Target, the flagellar secretion chaperone FliS from Candidatus Caldatribacterium: MNAYGAMLVRNYQENSVNTASPVRLVVLLYQGAIRALRLAGCYFQDGDSVKAHSEVLQAEKIVLELIGALNFKEGGEIARNLFQLYQFILKQCALVEAESARELIPSLVRILEGLKEAWQEIEKNGPKITGSV

Starting design, a 90-residue minibinder: MSQEAKEKAADLLLFMKTLAYNNLVKSGELDLVDEYSERIKNFVKNADEEIIEKYYDKFMEKFGGDDDDYSLEEIEEFLEEAIEEVEESQ

Co-folded model of the target and the binder:
Amino acid sequence: MNAYGAMLVRNYQENSVNTASPVRLVVLLYQGAIRALRLAGCYFQDGDSVKAHSEVLQAEKIVLELIGALNFKEGGEIARNLFQLYQFILKQCALVEAESARELIPSLVRILEGLKEAWQEIEKNGPKITGSV
Amino acid sequence: MSQEAKEKAADLLLFMKTLAYNNLVKSGELDLVDEYSERIKNFVKNADEEIIEKYYDKFMEKFGGDDDDYSLEEIEEFLEEAIEEVEESQ
């Protein structure tokens, strides 16, 4: 595990110790990633490329945490499908960071918002197995 | 609606959105994300317990296997059938 991967595992473990609901943690991670991408969009519009790229990097770190939270044994096909989406989001974030392709940001936000909404319904109505994702 | 049906409804919302988004990504049709999100949300919101149970089972039967080559057309047919059933049930 590289130094970046070790940092993400540690941050996840610290958050889990303080969290009563793993689904709540997932919702918070989604909120953080969405906020970072929206800020990046705003900074691109303002011409502040340095801050924009910093926020894209923050979103990438959060999506890596979401990947680390996946439970492929208990999540089954949904965990694999989520993994594919997270990989797509990371690839698009890399393009935004490397080429300032800011036009990619709105679709990433829409995907994350749609998924967050579903996780919020699971948090509201489903106490059981959703914490393993 | 029973607690079990509520849990299935929430799970179905996540499963259907995830499958649809994966296909929209593969086809490059990202401008359709909001349309599918709204249609799926409205189906799950308006479906009664019997429809949720039926379409949860249908979803798992059709898409729950290890085959990940489902087309957007197959997803659309599933969603259209589900929406029509809700509309007929009022």

The site on FliS was mostly helical, taking in residues from E77 to F88 and from L104 to N125, plus the loop at G126 to K128. Hydrophobic target residues such as I78, L85, F88, I111 and I122 lay among charged and polar ones, including N81, R110 and E117. The binder met this surface mainly with helix 1, supported by helix 2.

All structures and effects described here were computed, and none was checked by experiment. Each mutant was compared with its parent, the best design up to that point.

## Mutant 1: S37->K

S37->K gave a poorer predicted binder. In helix 2 of the parent, S37 had made no consistent contact with FliS. The lysine version could not be placed reliably on the target, so the contacts offered no explanation.

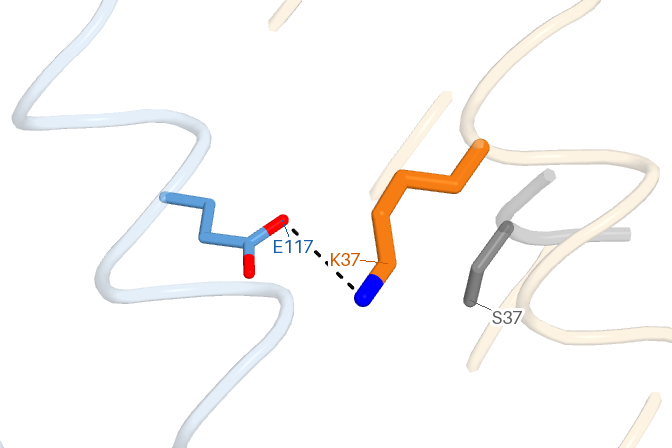
S37->K is shown with target E117, with the old side chain in gray, the new one in orange and target residues in blue. In every panel, a dashed line is a polar contact in that particular model; a bond that most other predictions lack is treated as absent in the text.

## Mutant 2: A10->V

A10->V was predicted to be neutral and was not kept. The helix 1 alanine had rested against target E121 and I122, and valine added N125. However, binder K6 lost its contact with N125, and binder E7 lost target G126. The gain from the larger side chain may have been offset by these losses.

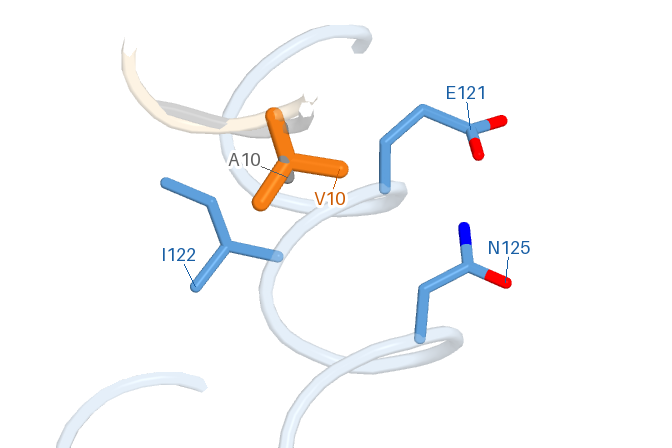
A10->V is shown with target E121, I122 and N125.

## Mutant 3: V25->K

With V25->K, the design ranked lower. V25, late in helix 1, had lain against the ring of target F88, and the mutant had no dependable binding pose. A charged side chain was probably a poor partner for this hydrophobic patch.

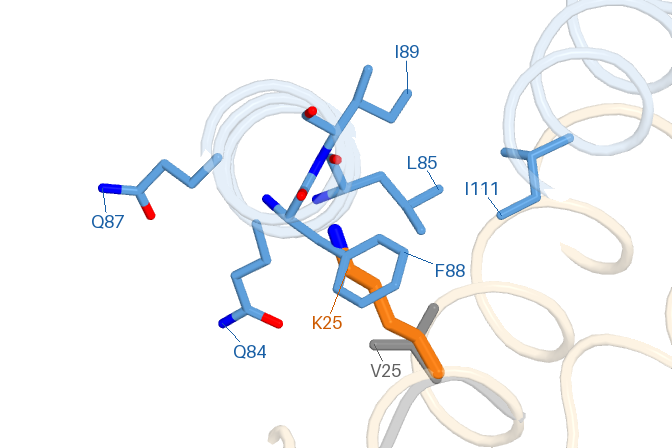
V25->K is overlaid on the parent's pose, with target residues including L85, F88 and I111.

## Mutant 4: Q3->L, L13->F, Y21->H

Together, Q3->L, L13->F and Y21->H were predicted to be deleterious. In helix 1 of the parent, Q3 had hydrogen-bonded to the backbone of target N125, L13 had touched A118 and E121, and Y21 had covered L85, I111, G114 and L115. The mutant's placement was uncertain. Leucine cannot make a side-chain hydrogen bond, phenylalanine needs more room, and histidine offers less nonpolar surface, so any of the three could have been responsible.

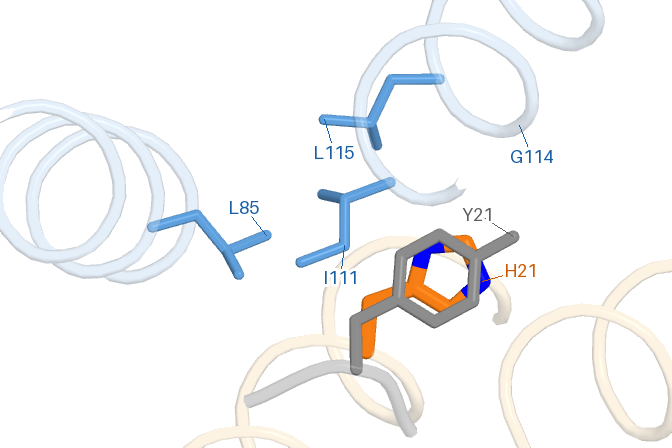
Y21->H is shown with target L85, I111, G114 and L115.

## Mutant 5: T18->W

T18->W was predicted to be damaging. The helix 1 threonine had nestled among target I78, N81, L82 and L85. No convincing complex emerged with tryptophan, whose large ring probably did not fit that space.

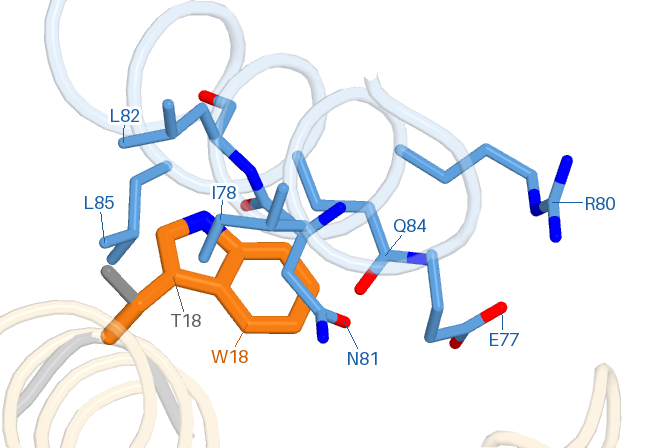
T18->W is overlaid on the parent's pose, with target residues including I78, N81, L82 and L85.

## Mutant 6: K41->R

The K41->R mutant ranked below its parent. K41 in helix 2 had leaned on target E117 and formed a salt bridge with it. Arginine preserved the positive charge, yet the binding pose became uncertain, and the contacts did not reveal why.

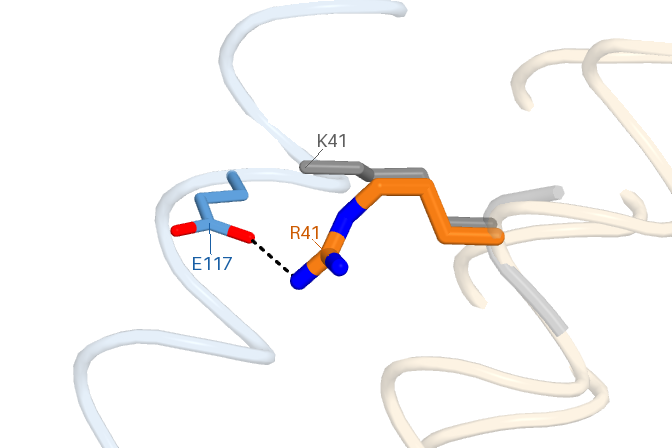
K41->R is shown with target E117.

## Mutant 7: N22->M, L30->S, D34->W

Combining N22->M, L30->S and D34->W produced a poorer predicted binder. Binder N22 had hydrogen-bonded to the backbone of target N81 and touched L85. In helix 2, L30 had contacted target F88 and S107, while D34 had formed a salt bridge with R110. The substitutions removed two polar partners and a hydrophobic side chain at once, and without a reliable pose their effects could not be separated.

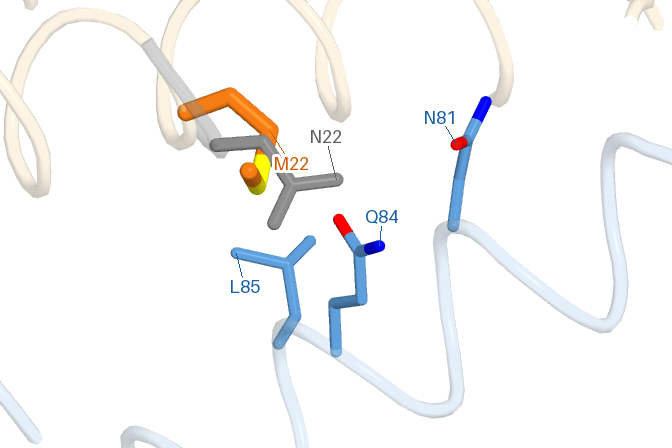
N22->M is shown with target N81, Q84 and L85.

## Mutant 8: V25->I

V25->I was predicted to be strongly beneficial, and this mutant became the parent. Isoleucine sat against target F88, just as valine had. Its extra carbon may have filled the patch more snugly while keeping the nonpolar character that lysine had disrupted. No new target partner accounted for the size of the gain.

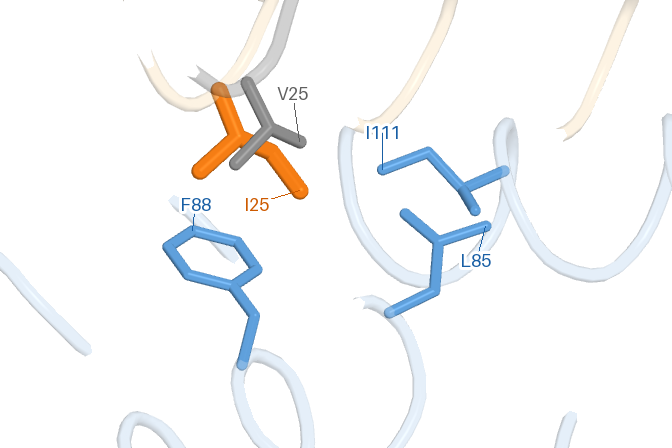
V25->I is shown with target L85, F88 and I111.

## Mutant 9: T18->N

On the I25 parent, T18->N ranked far lower. T18 had been in contact with target N81, L82 and L85, whereas the asparagine mutant lacked a trustworthy pose. Asparagine is fairly small but more polar and lacks threonine's methyl group. Taken with the tryptophan result, this suggested that both shape and polarity mattered beside the target's leucines.

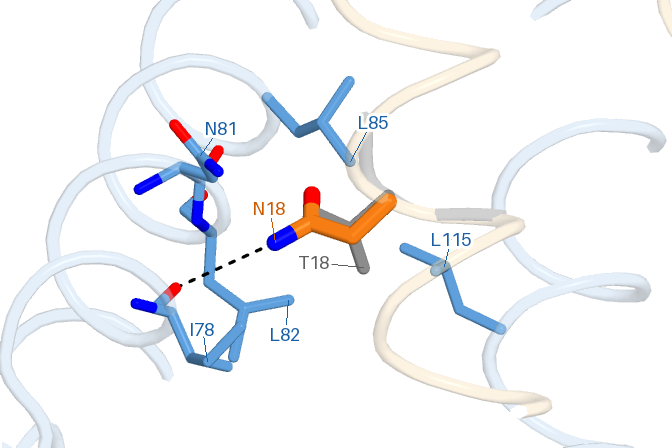
T18->N is shown with target I78, N81, L82, L85 and L115.

## Mutant 10: K41->R

Repeated on the I25 parent, K41->R was predicted to be highly deleterious. Lysine had again paired with target E117, and the arginine version again could not be positioned with confidence. Charge alone seemed insufficient, perhaps because arginine's broad, flat end needs a different geometry.

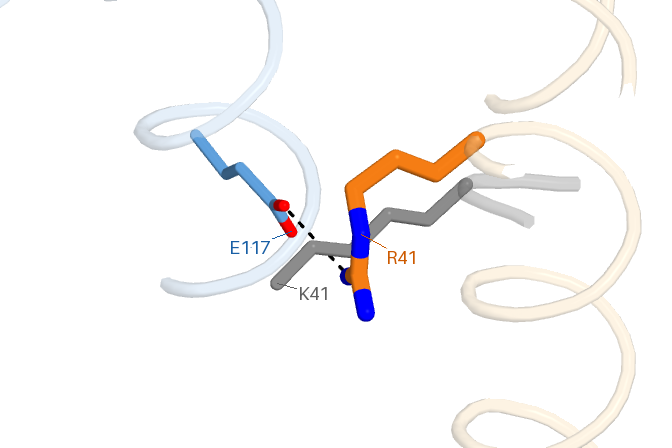
K41->R is shown beside target E117.

## Mutant 11: E7->Q

E7->Q yielded a better predicted binder and was carried forward with I25. Near the start of helix 1, E7 had only grazed target N125 and G126. Glutamine made a hydrogen bond to the backbone of N125. Its amide can donate to a backbone carbonyl, which a charged glutamate cannot, and this probably explained the gain.

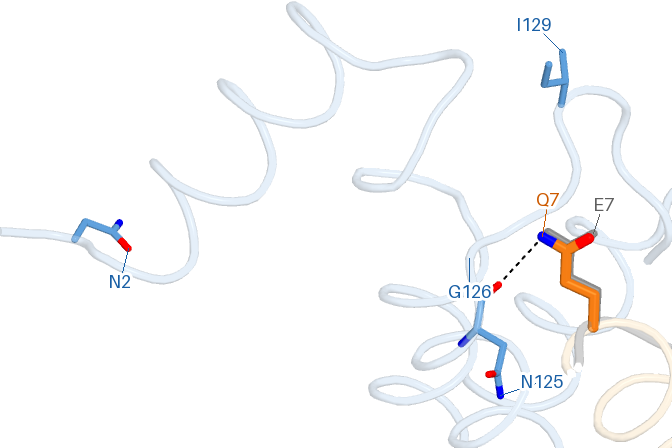
E7->Q is shown with target N2, N125, G126 and I129.

## Mutant 12: D34->Y

D34->Y was predicted to be severely damaging. The helix 2 aspartate had both rested against target R110 and formed a salt bridge with it, while tyrosine hardly reached that residue. An aromatic ring can stack on arginine, but here it apparently supplied nothing to replace the charge pair.

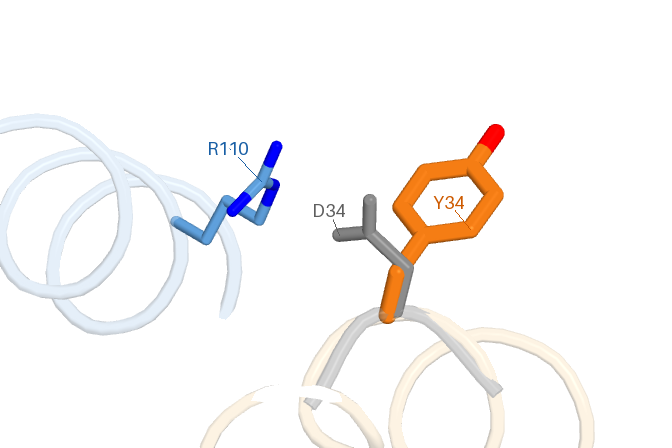
D34->Y is shown with target R110.

## Mutant 13: N22->M

On its own, N22->M made a much poorer predicted binder. Methionine kept the contact with target L85 and added Q84, but gave up the hydrogen bond to the N81 backbone. Elsewhere, binder Y21 gained contact with target G114, and I25 with I111. The added packing did not appear to compensate, which suggested that the hydrogen bond was an important anchor for helix 1.

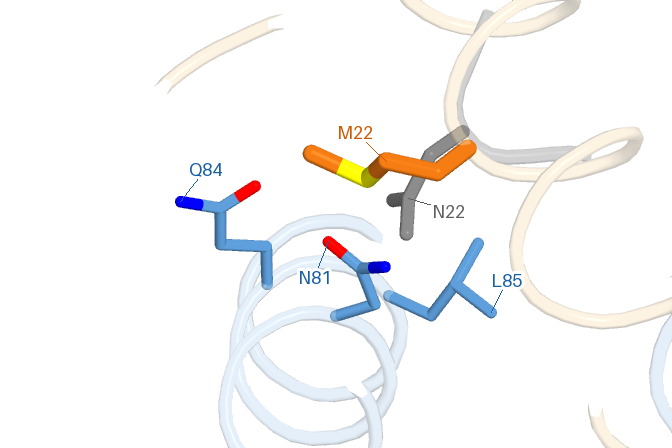
N22->M is shown beside target N81, Q84 and L85.

## Mutant 14: F15->E, T18->V, G65->D

The mutant carrying F15->E, T18->V and G65->D ranked much lower. Its contacts changed little: binder E15 still touched target I78, V18 retained I78, N81, L82 and L85, and loop residue 65 remained at the fringe of E77. Possible costs were a charge against hydrophobic I78, loss of the threonine hydroxyl, and a new acid near E77. None was tested alone.

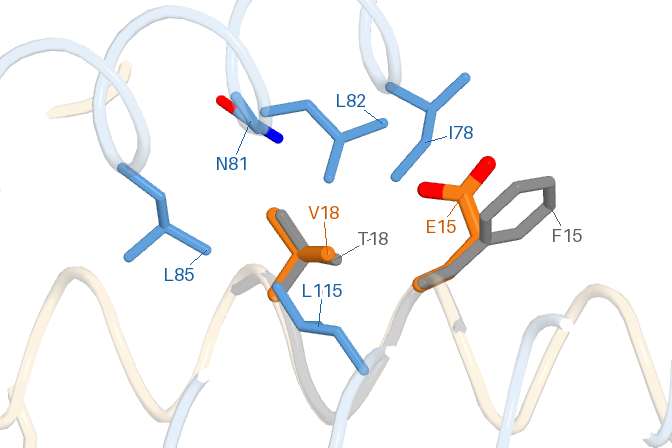
T18->V and F15->E are shown with target I78, N81, L82, L85 and L115.

## Mutant 15: V33->W

V33->W was predicted to be very deleterious. The helix 2 valine had fitted against target R110 and I111, and no reliable pose was found with tryptophan. The bulky ring may have kept the helices from coming close enough.

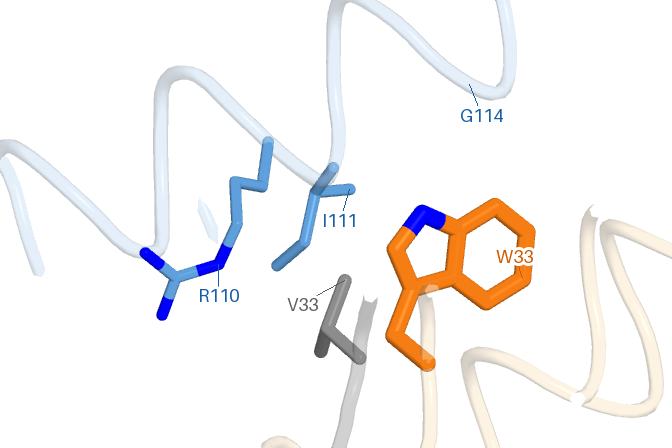
V33->W is shown with target R110, I111 and G114.

## Mutant 16: D11->Y, N23->L, Q90->A

As a group, D11->Y, N23->L and Q90->A were predicted to be advantageous, and all three were kept. In helix 1, D11 had only brushed target I122, whereas tyrosine lay against it, a more natural match for a nonpolar side chain. Binder positions 23 and 90 made no lasting target contact before or after. Y11 was a plausible source of the gain, but its effect was not isolated.

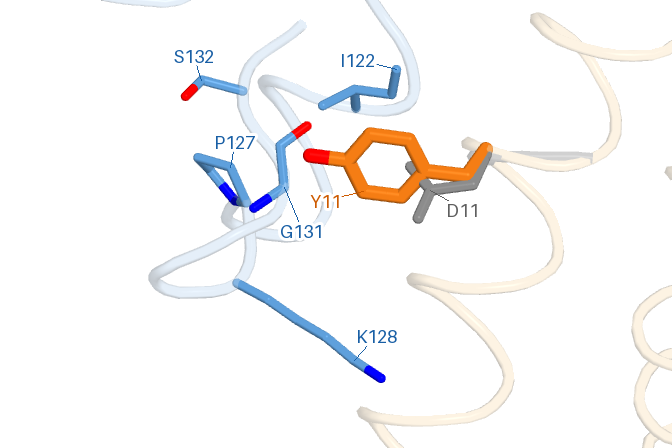
D11->Y is shown with target residues including I122, P127 and K128.

## Final design

Mutant 16 was the best design overall: MSQEAKQKAAYLLLFMKTLAYNLLIKSGELDLVDEYSERIKNFVKNADEEIIEKYYDKFMEKFGGDDDDYSLEEIEEFLEEAIEEVEESA

It carried E7->Q, D11->Y, N23->L, V25->I and Q90->A. It ranked far higher than the starting design, and its interface was modelled with confidence.

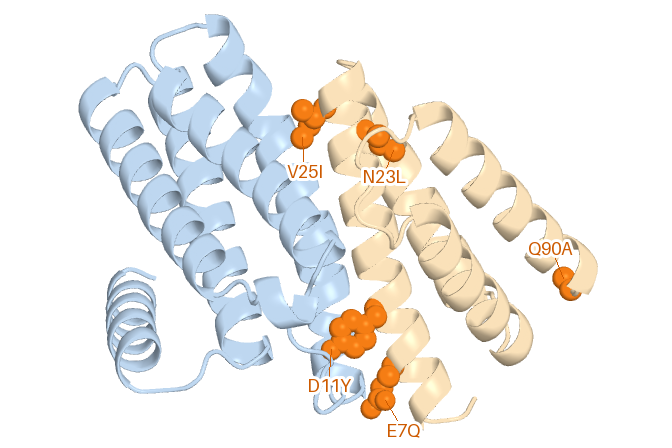
The final complex is shown with the target in pale blue, the binder in pale orange and the side chains that differ from the start as orange spheres.

## What the predictions favored

The predictions favored a closely fitted, largely nonpolar face on binder helix 1. L14 lay against target A118, W119 and I122, F15 against I78, and Y21 against L85, I111 and L115, although none of these three was varied alone. The clearest gain came from isoleucine at binder position 25, against target F88. Compact side chains were preferred at T18 and V33, while position 10 accepted alanine or valine. Tyrosine at 11, beside target I122, was part of a favorable combination.

Around this core, the preferred design had specific polar partners: binder Q7 for the backbone of target N125 and G126, N22 for the backbone of N81, D34 for R110, and K41 for E117. Binder K17 also paired with E117 but was never varied.

The predictions argued against tryptophan at binder positions 18 and 33, asparagine at 18, lysine at 25 and 37, and arginine at 41. They also disfavored trading the N22 hydrogen bond or the D34 salt bridge for a larger, less polar side chain.